# Minibinder variants against 3-dehydroquinate dehydratase

The target was 3-dehydroquinate dehydratase from *Methanosarcina barkeri*.

Target sequence: MIHIGQLDLEKKAAVVAVILEKSLEISRKAAKMGADLLEIRLDLLGIRDLETAAETIRKVKSETGLPVILTNRSITEGGKWEGKEADRIELLTNLISLKDGPDAVDIELSAGREARDQVIKAAKAHGKTVIVSSHDFSRTPAFQEMKTILEEAFLAGADIAKLAVMPQSRRDVLNLLRVALDAREAGNAVCTIAMGRLGKHTRVIAPFYGSVLTYAAVNSEVSAAPGQFQVDEVKKILELLE

Starting binder: GTFLTKQQQEFIKENFPEEFDEAFSKFIEKVKKDLGVDELTDEEYQKRFDEFLDKFWDFVTLA

This is the structural model for those sequences.
């Protein structure tokens, strides 16, 4: 049974609100919009120390009642962590080990094996969910290459293997959706995202092909990026399509 | 200035040129309206370009 915190992911994909600014204010908005989970992006929030990170997560959880995915995204996978890699990994390890900390952690497949194993071991030791993620911002790998990426994530210890790609054609999108379906039929939990304008619809379609998570934006004073839905838009569309 | 590396900036140029240009144009028109001006100075334009570039990266990397 795949879950994050007390949220069961087997029957219905979860809508994850990405928290990248004004952590408490935006988390409250996300909850009001119907988010199922919150992703705390430490790298985008500019939080680099344990005490501040732990307090932020505690406040967000207590104020919303929602489970939290902890992410400190590396630069090589599209993030903004500016410190040493060892410090990035240590922060993730220490936070996921806290009883009142996050309910899941996202660690990149591309992280060094020792670093990745450190985070995964800590998460498992404390009963927390492990997402192992890969991002290709340039293109969509070949169908078999995408399957290999997901298999490697599970071999590394993922509870959920996450793959985000940049489609260059509609066929790339179909290939990603087929990868998700194959994983579901094999009993594996995945999150598959086709980014950009060509992939926008996959944020509401991929759940019907096996994706257990979908990531959405929270309405703010800045314009939404291409290829994104707001949390409430995703929830509404999923309800209409069910 | 921008937080983005040259590589990150090139990624946006290579993969989202039309999307970036369209969204940036809307952003700049809003800035002009908020400031009550018809034109931005070169310095203000570059400042807002860097600001928007950072925000655009943040949003396109939601995954």
């Amino acid at each position: 049974m795949i879950h994050i915190g007390q949220l069961d992911l087997e029957k219905k994909a979860a809508v994850v609100a990405v928290i990248l600014e004004k952590s408490l204010e935006i988390s409250r908005k996300a909850a009001k919009m119907g988010a199922d989970l919150l992703e705390i992006r430490l790298d985008l929030l500019g939080i680099r120390d344990l005490e501040t990170a732990a307090e932020t997560i505690r406040k967000v959880k207590s104020e919303t009642g929602l489970p939290v995915i902890l992410t400190n995204r590396s630069i090589t996978e599209g993030g903004k962590w500016e410190g040493k890699e060892a410090d990035r990994i240590e922060l993730l390890t220490n936070l996921i080990s806290l009883k009142d900390g996050p309910d899941a952690v996202d660690i990149e497949l591309s992280a060094g094996r020792e670093a990745r194993d450190q985070v995964i071991k800590a998460a498992k030791a404390h009963g927390k969910t492990v997402i192992v993620s890969s991002h290709d911002f340039s293109r969509t790998p070949a169908f078999q290459e995408m399957k290999t990426i997901l298999e490697e994530a599970f071999l590394a210890g993922a509870d959920i293997a996450k793959l985000a790609v940049m489609p260059q054609s509609r066929r790339d999108v179909l290939n990603l959706l087929r990868v998700a379906l194959d994983a579901r039929e094999a009993g594996n939990a995945v999150c598959t995202i086709a980014m950009g304008r060509l992939g926008k619809h996959t944020r509401v379609i991929a759940p019907f092909y096996g994706s257990v998570l979908t990531y959405a934006a929270v309405n703010s004073e800045v314009s939404a990026a291409p290829g994104q839905f707001q949390v409430d838009e995703v929830k509404k569309i999923l309800e209409l399509l069910e | 200035g921008t937080f983005l590396t040259k590589q990150q900036q090139e990624f946006i140029k290579e993969n989202f040129p039309e999307e970036f240009d369209e969204a940036f144009s809307k952003f700049i028109e809003k800035v002009k309206k908020d400031l009550g001006v018809d034109e931005l100075t070169d310095e203000e334009y570059q400042k807002r370009f860097d600001e928007f570039l950072d925000k655009f990266w943040d949003f396109v990397t939601l995954a």

All structures and binding effects described here came from computation, and none was measured.

## 1. F16->Y

The first mutation added a hydroxyl to F16, in a binder loop. Its original contacts were unknown because the starting design could not be placed reliably on the target.

Computed binding went up sharply, and the variant became the current lead. Y16 lay against target R197 and P226 and hydrogen-bonded to the R197 backbone. The hydroxyl probably supplied an anchor that phenylalanine could not.

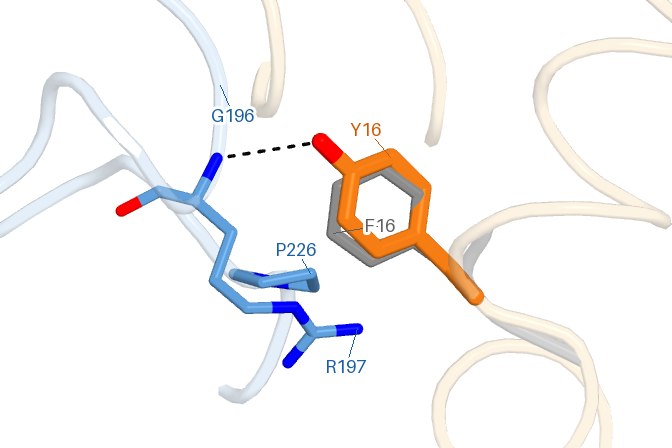
F16->Y near target G196, R197 and P226, with the old binder laid onto the new pose, the old side chain gray, the new one orange and target residues blue. In every panel, a dashed line is a polar contact in that particular model; the discussion ignores those that don't recur across predictions.

## 2. T61->V

Binder T61, in helix 3, rested against target F137 and M195. With valine there, the modelled interface deteriorated, so threonine stayed.

V61 touched the same residues, but binder N15 and Y16 lost their hydrogen bonds to target R197. Since the two side chains are similar in size, threonine's polarity may have mattered.

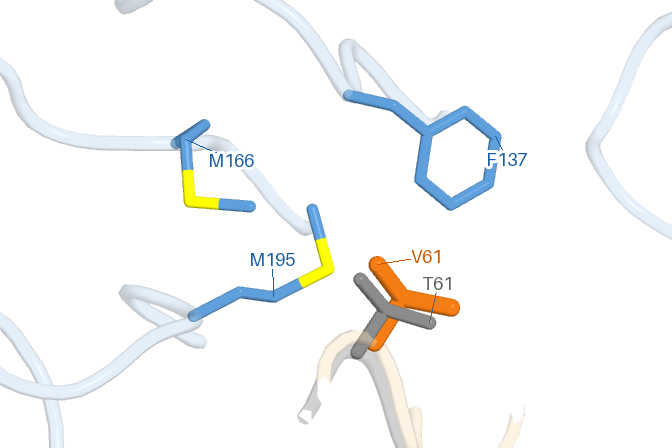
T61->V beside target F137, M166 and M195.

## 3. A23->E

Glutamate replaced A23 of binder helix 2, which only grazed target E221. The mutation was predicted to be harmless but offered no advantage, and it was not kept.

E23 hydrogen-bonded to the backbone of target S223, while binder Y16 lost its bond to target R197. The gain and loss may have cancelled.

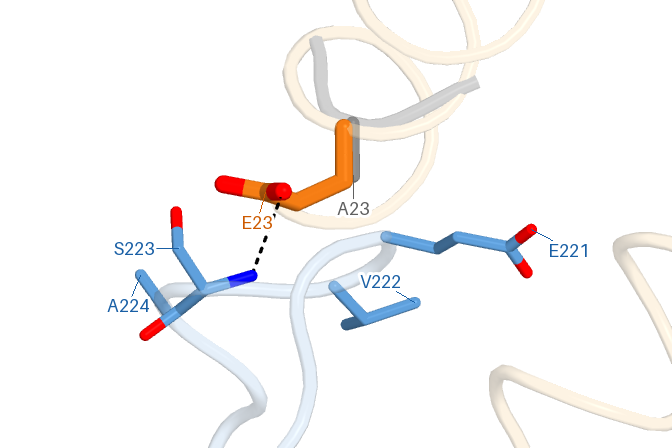
A23->E with target E221, V222, S223 and A224.

## 4. N15->E

Binder N15, in helix 1, hydrogen-bonded to target R197 through its own backbone. Changing it to glutamate raised computed binding, and E15 joined Y16 in the current lead.

The backbone bond persisted and no new contact appeared, so the contacts did not explain the gain. Longer-range attraction to the positively charged R197 was one possibility.

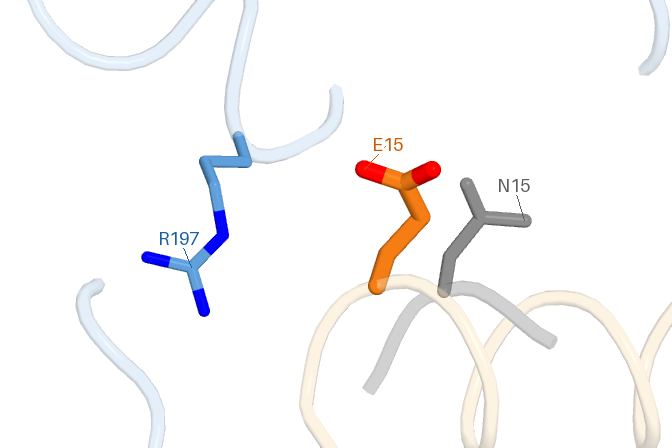
N15->E next to target R197.

## 5. F59->T and T61->M

Both mutations fell in binder helix 3. F59 had touched target A217 and V222, with its backbone bonded to Q228, while T61 had met target F137 and M195. The modelled interface deteriorated severely, and both mutations were dropped.

T59 only brushed target S220, V222 and Q228, whereas M61 kept threonine's partners and added M166. Lost packing at 59 or excess bulk at 61 could have been responsible, but the pair did not separate them.

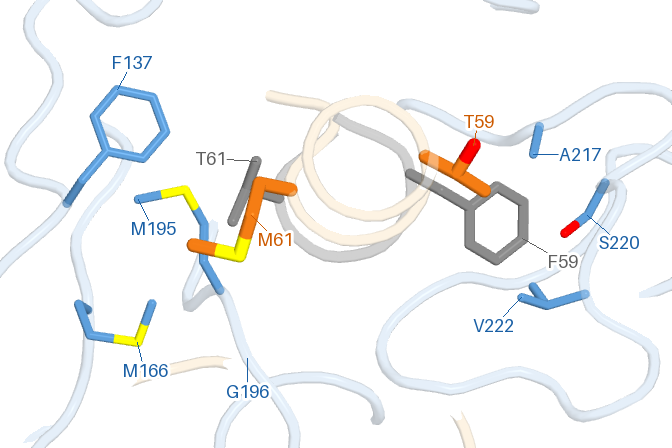
F59->T and T61->M among target residues including F137, M166, M195, A217 and V222.

## 6. F3->Y and Y16->N

This variant altered two binder loop residues. F3 had lain against target K80 and E82, and Y16 against R197, bonding to its backbone. Together the mutations were predicted to be very harmful, leaving the current lead unchanged.

Y3 retained only K80. N16 touched target R197 and P226 without the hydrogen bond, plausibly because asparagine was too short, though either mutation could have contributed to the decline.

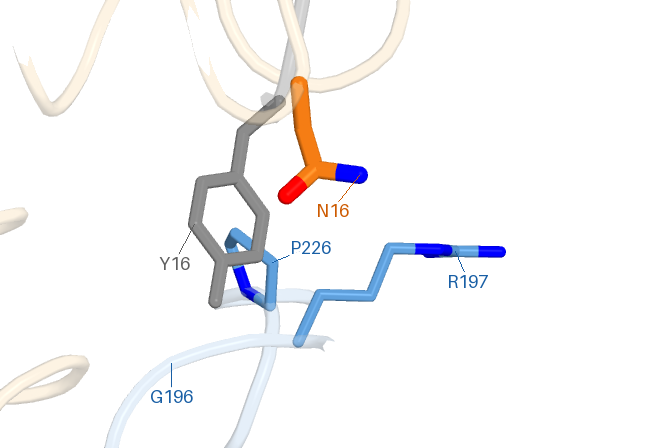
Y16->N near target G196, R197 and P226.

## 7. F3->Q

Binder F3, the neighbour of target K80 and E82, was next changed alone, to glutamine. Computed binding went down, and phenylalanine was retained.

Like tyrosine, glutamine kept the K80 contact and lost E82. A wholly nonpolar ring may have fitted best against the hydrocarbon stems of these charged side chains.

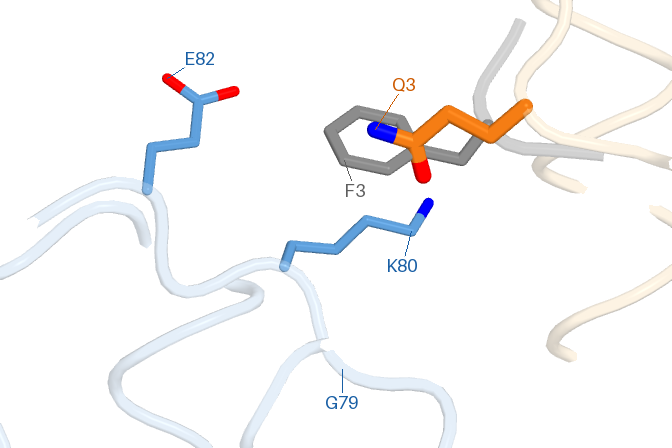
F3->Q beside target G79, K80 and E82.

## 8. K13->E and F59->V

K13, in binder helix 1, had no lasting contact with the target, while binder F59 met target A217, V222 and Q228. Computed binding was essentially unchanged, and neither mutation was carried forward.

E13 also stayed clear of the target. V59 settled against target A225 and Q228 and preserved the backbone hydrogen bond, suggesting that a smaller hydrophobic residue could serve here.

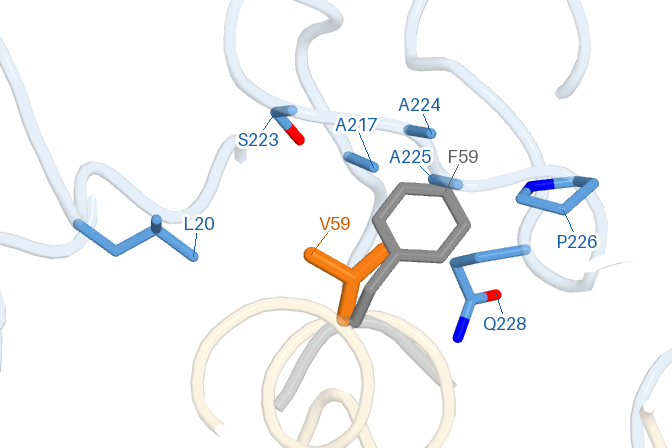
F59->V with target residues including L20, A217, A225 and Q228.

## 9. K26->Y and D58->E

K26, in binder helix 2, made glancing contact with target A224, and D58, in helix 3, formed a salt bridge with target K80. The modelled interface improved, and the current lead took on both mutations.

Y26 only skimmed target E221. E58 paired with target R41 instead of K80 and leaned on L44, while binder F27 and L62 gained contacts with target V222 and Y215, respectively. Glutamate's extra reach was a plausible cause, although neither mutation was tested alone.

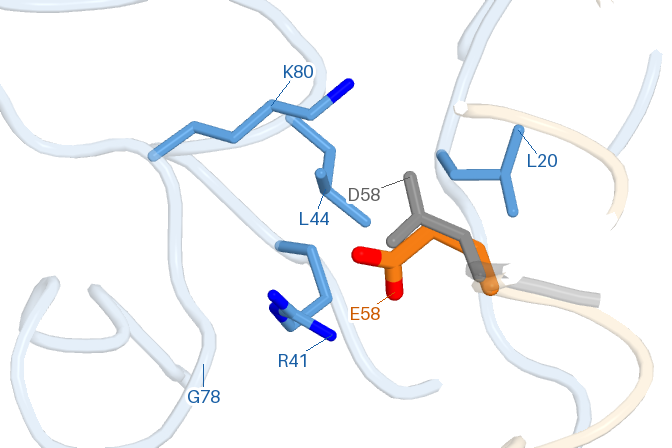
D58->E among target L20, R41, L44, G78 and K80.

## 10. K30->H and T61->W

Histidine replaced K30 of binder helix 2, which touched target E221, and tryptophan replaced binder T61, beside target F137 and M195. Computed binding fell steeply, and the variant was discarded.

No reliable bound arrangement emerged, so there were no contacts to interpret. Tryptophan may have been too large for the site, but removing a positive charge near E221 could also have hurt.

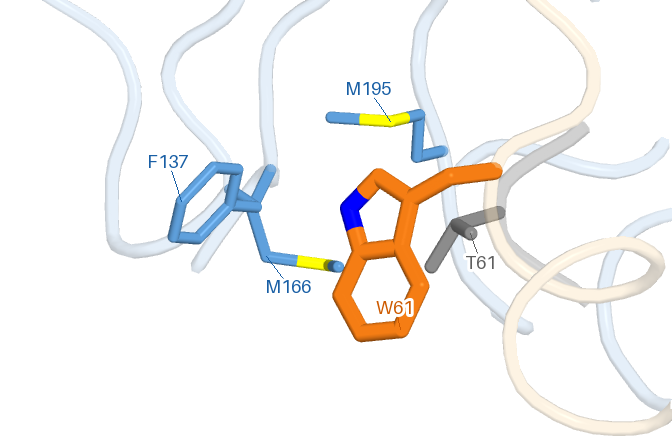
T61->W with target F137, M166 and M195.

## 11. Y16->W

In the current lead, binder Y16 contacted target R197 and G227 and still bonded to the R197 backbone. Tryptophan was predicted to be harmful here and was not adopted.

W16 lay against target G196 and R197 without that bond. Taken with phenylalanine and asparagine, this suggested that the site favored a hydrogen-bond donor held at the tip of a ring.

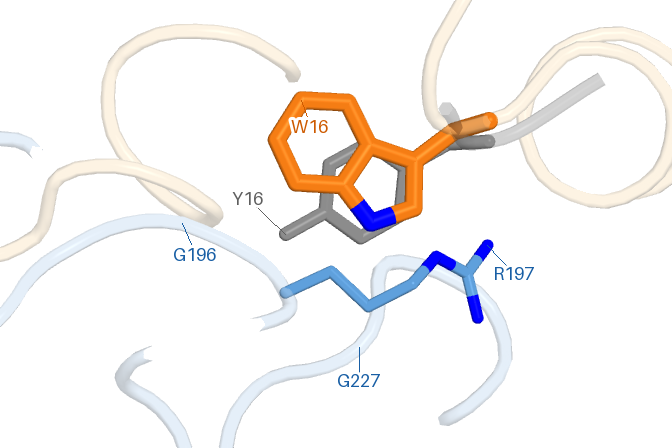
Y16->W near target G196, R197 and G227.

## 12. K55->D

This mutation reversed the charge of K55 in binder helix 3, the salt-bridge partner of target E21. Computed binding went down slightly, so lysine remained.

D55 lost the bridge and scarcely reached target K80. New contacts, including a hydrogen bond from binder Y26 to the backbone of target E221, may have softened the loss.

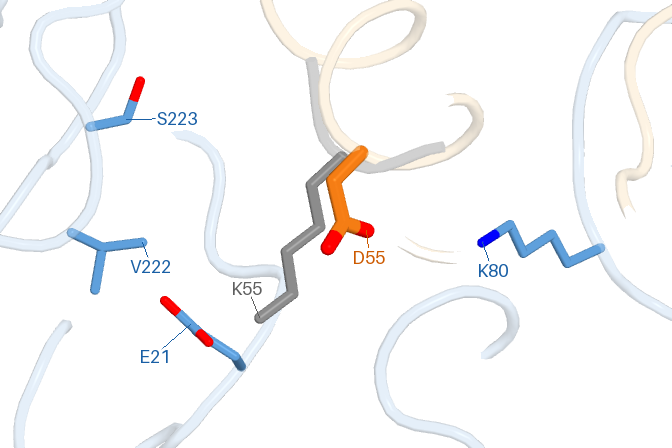
K55->D with target E21, K80, V222 and S223.

## 13. E58->W

Binder E58 paired with target R41 and rested on L44. When tryptophan took its place, the modelled interface deteriorated, and the current lead stood.

W58 touched both residues but could not form a salt bridge. Charge pairing with R41 therefore seemed more valuable than a larger surface.

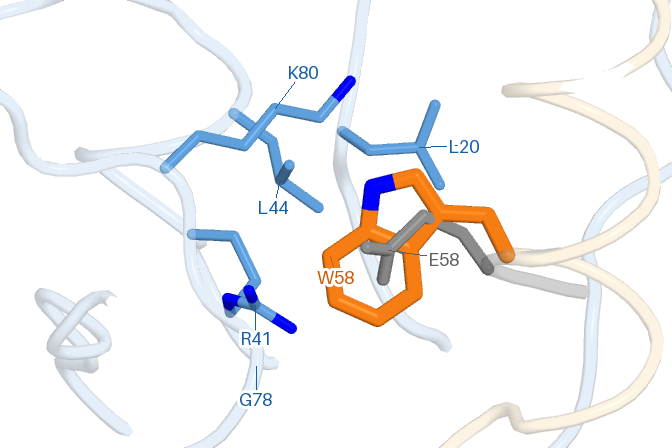
E58->W among target L20, R41, L44, G78 and K80.

## 14. L62->A

L62, in the binder's C-terminal loop, nestled among target V18, Y215, A216, A217 and Q228, with its backbone bonded to R203. Shortening it to alanine lowered computed binding, and leucine was kept.

A62 held the backbone bond and the contacts with A216 and A217 but lost the others. It probably left this largely hydrophobic pocket underfilled.

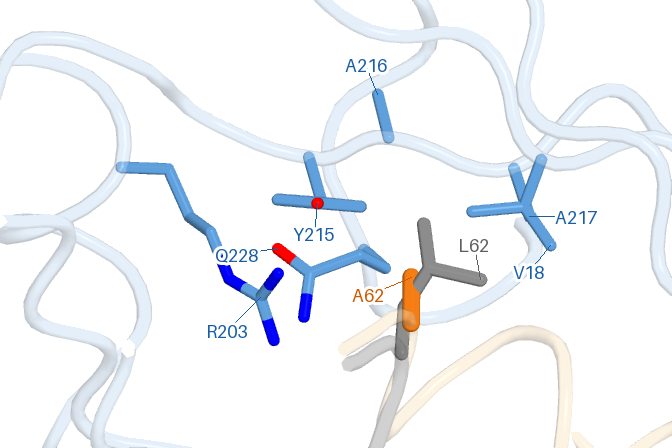
L62->A amid target V18, R203, Y215, A216, A217 and Q228.

## 15. A23->V and F27->I

In binder helix 2, A23 had touched target P226 and F27 had touched target V222. The double mutation was predicted to be mildly harmful and was set aside.

V23 met target V222 and A224 instead of P226, while I27 made only faint contact with V222. The helix may have sat less snugly, though the effect could not be assigned to either mutation.

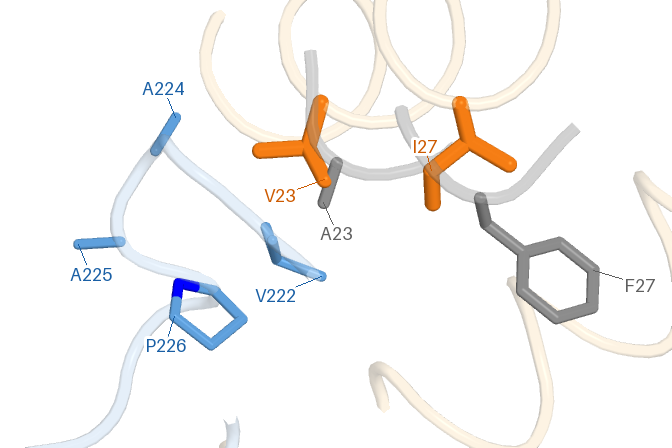
A23->V and F27->I beside target V222, A224, A225 and P226.

## The best design and what the target favors

Variant 9 was the best overall, carrying N15->E, F16->Y, K26->Y and D58->E. Its computed binding was far above that of the start, and its interface was predicted with moderate confidence.

Final binder: GTFLTKQQQEFIKEEYPEEFDEAFSYFIEKVKKDLGVDELTDEEYQKRFDEFLDKFWEFVTLA

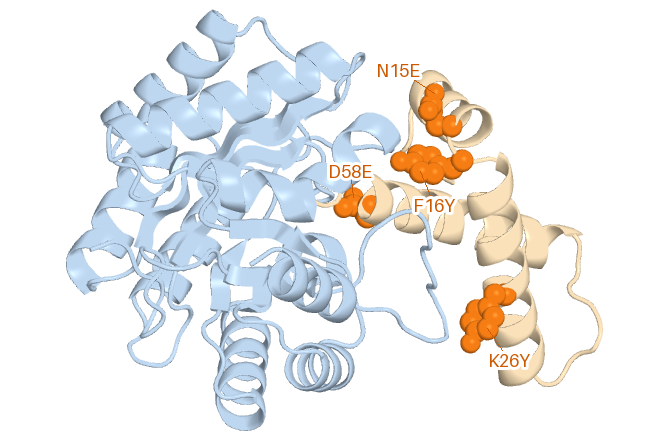
The whole final complex, with the target pale blue, the binder pale orange and side chains that differ from the start as orange spheres.

The predictions most clearly favored tyrosine at binder position 16, bonded to the backbone of target R197. Acidic binder residues accompanied it: E15 was preferred to asparagine, and E19, never varied, formed a salt bridge with that arginine.

Binder helix 3 and its tail carried much of the remaining interface. The models favored glutamate at 58 for target R41, a small polar threonine at 61 against F137 and M195, leucine at 62 in the pocket by V18 and Y215, and, more weakly, lysine at 55 for E21. Position 59 appeared to accept either phenylalanine or valine, while at the binder's other end, position 3 favored phenylalanine against target K80 and E82.

The predictions argued against giving up the hydrogen bond at 16 or the salt bridges at 55 and 58, and against shrinking 62. Bulky residues at 61 also looked unfavorable, although they were tried only alongside other mutations.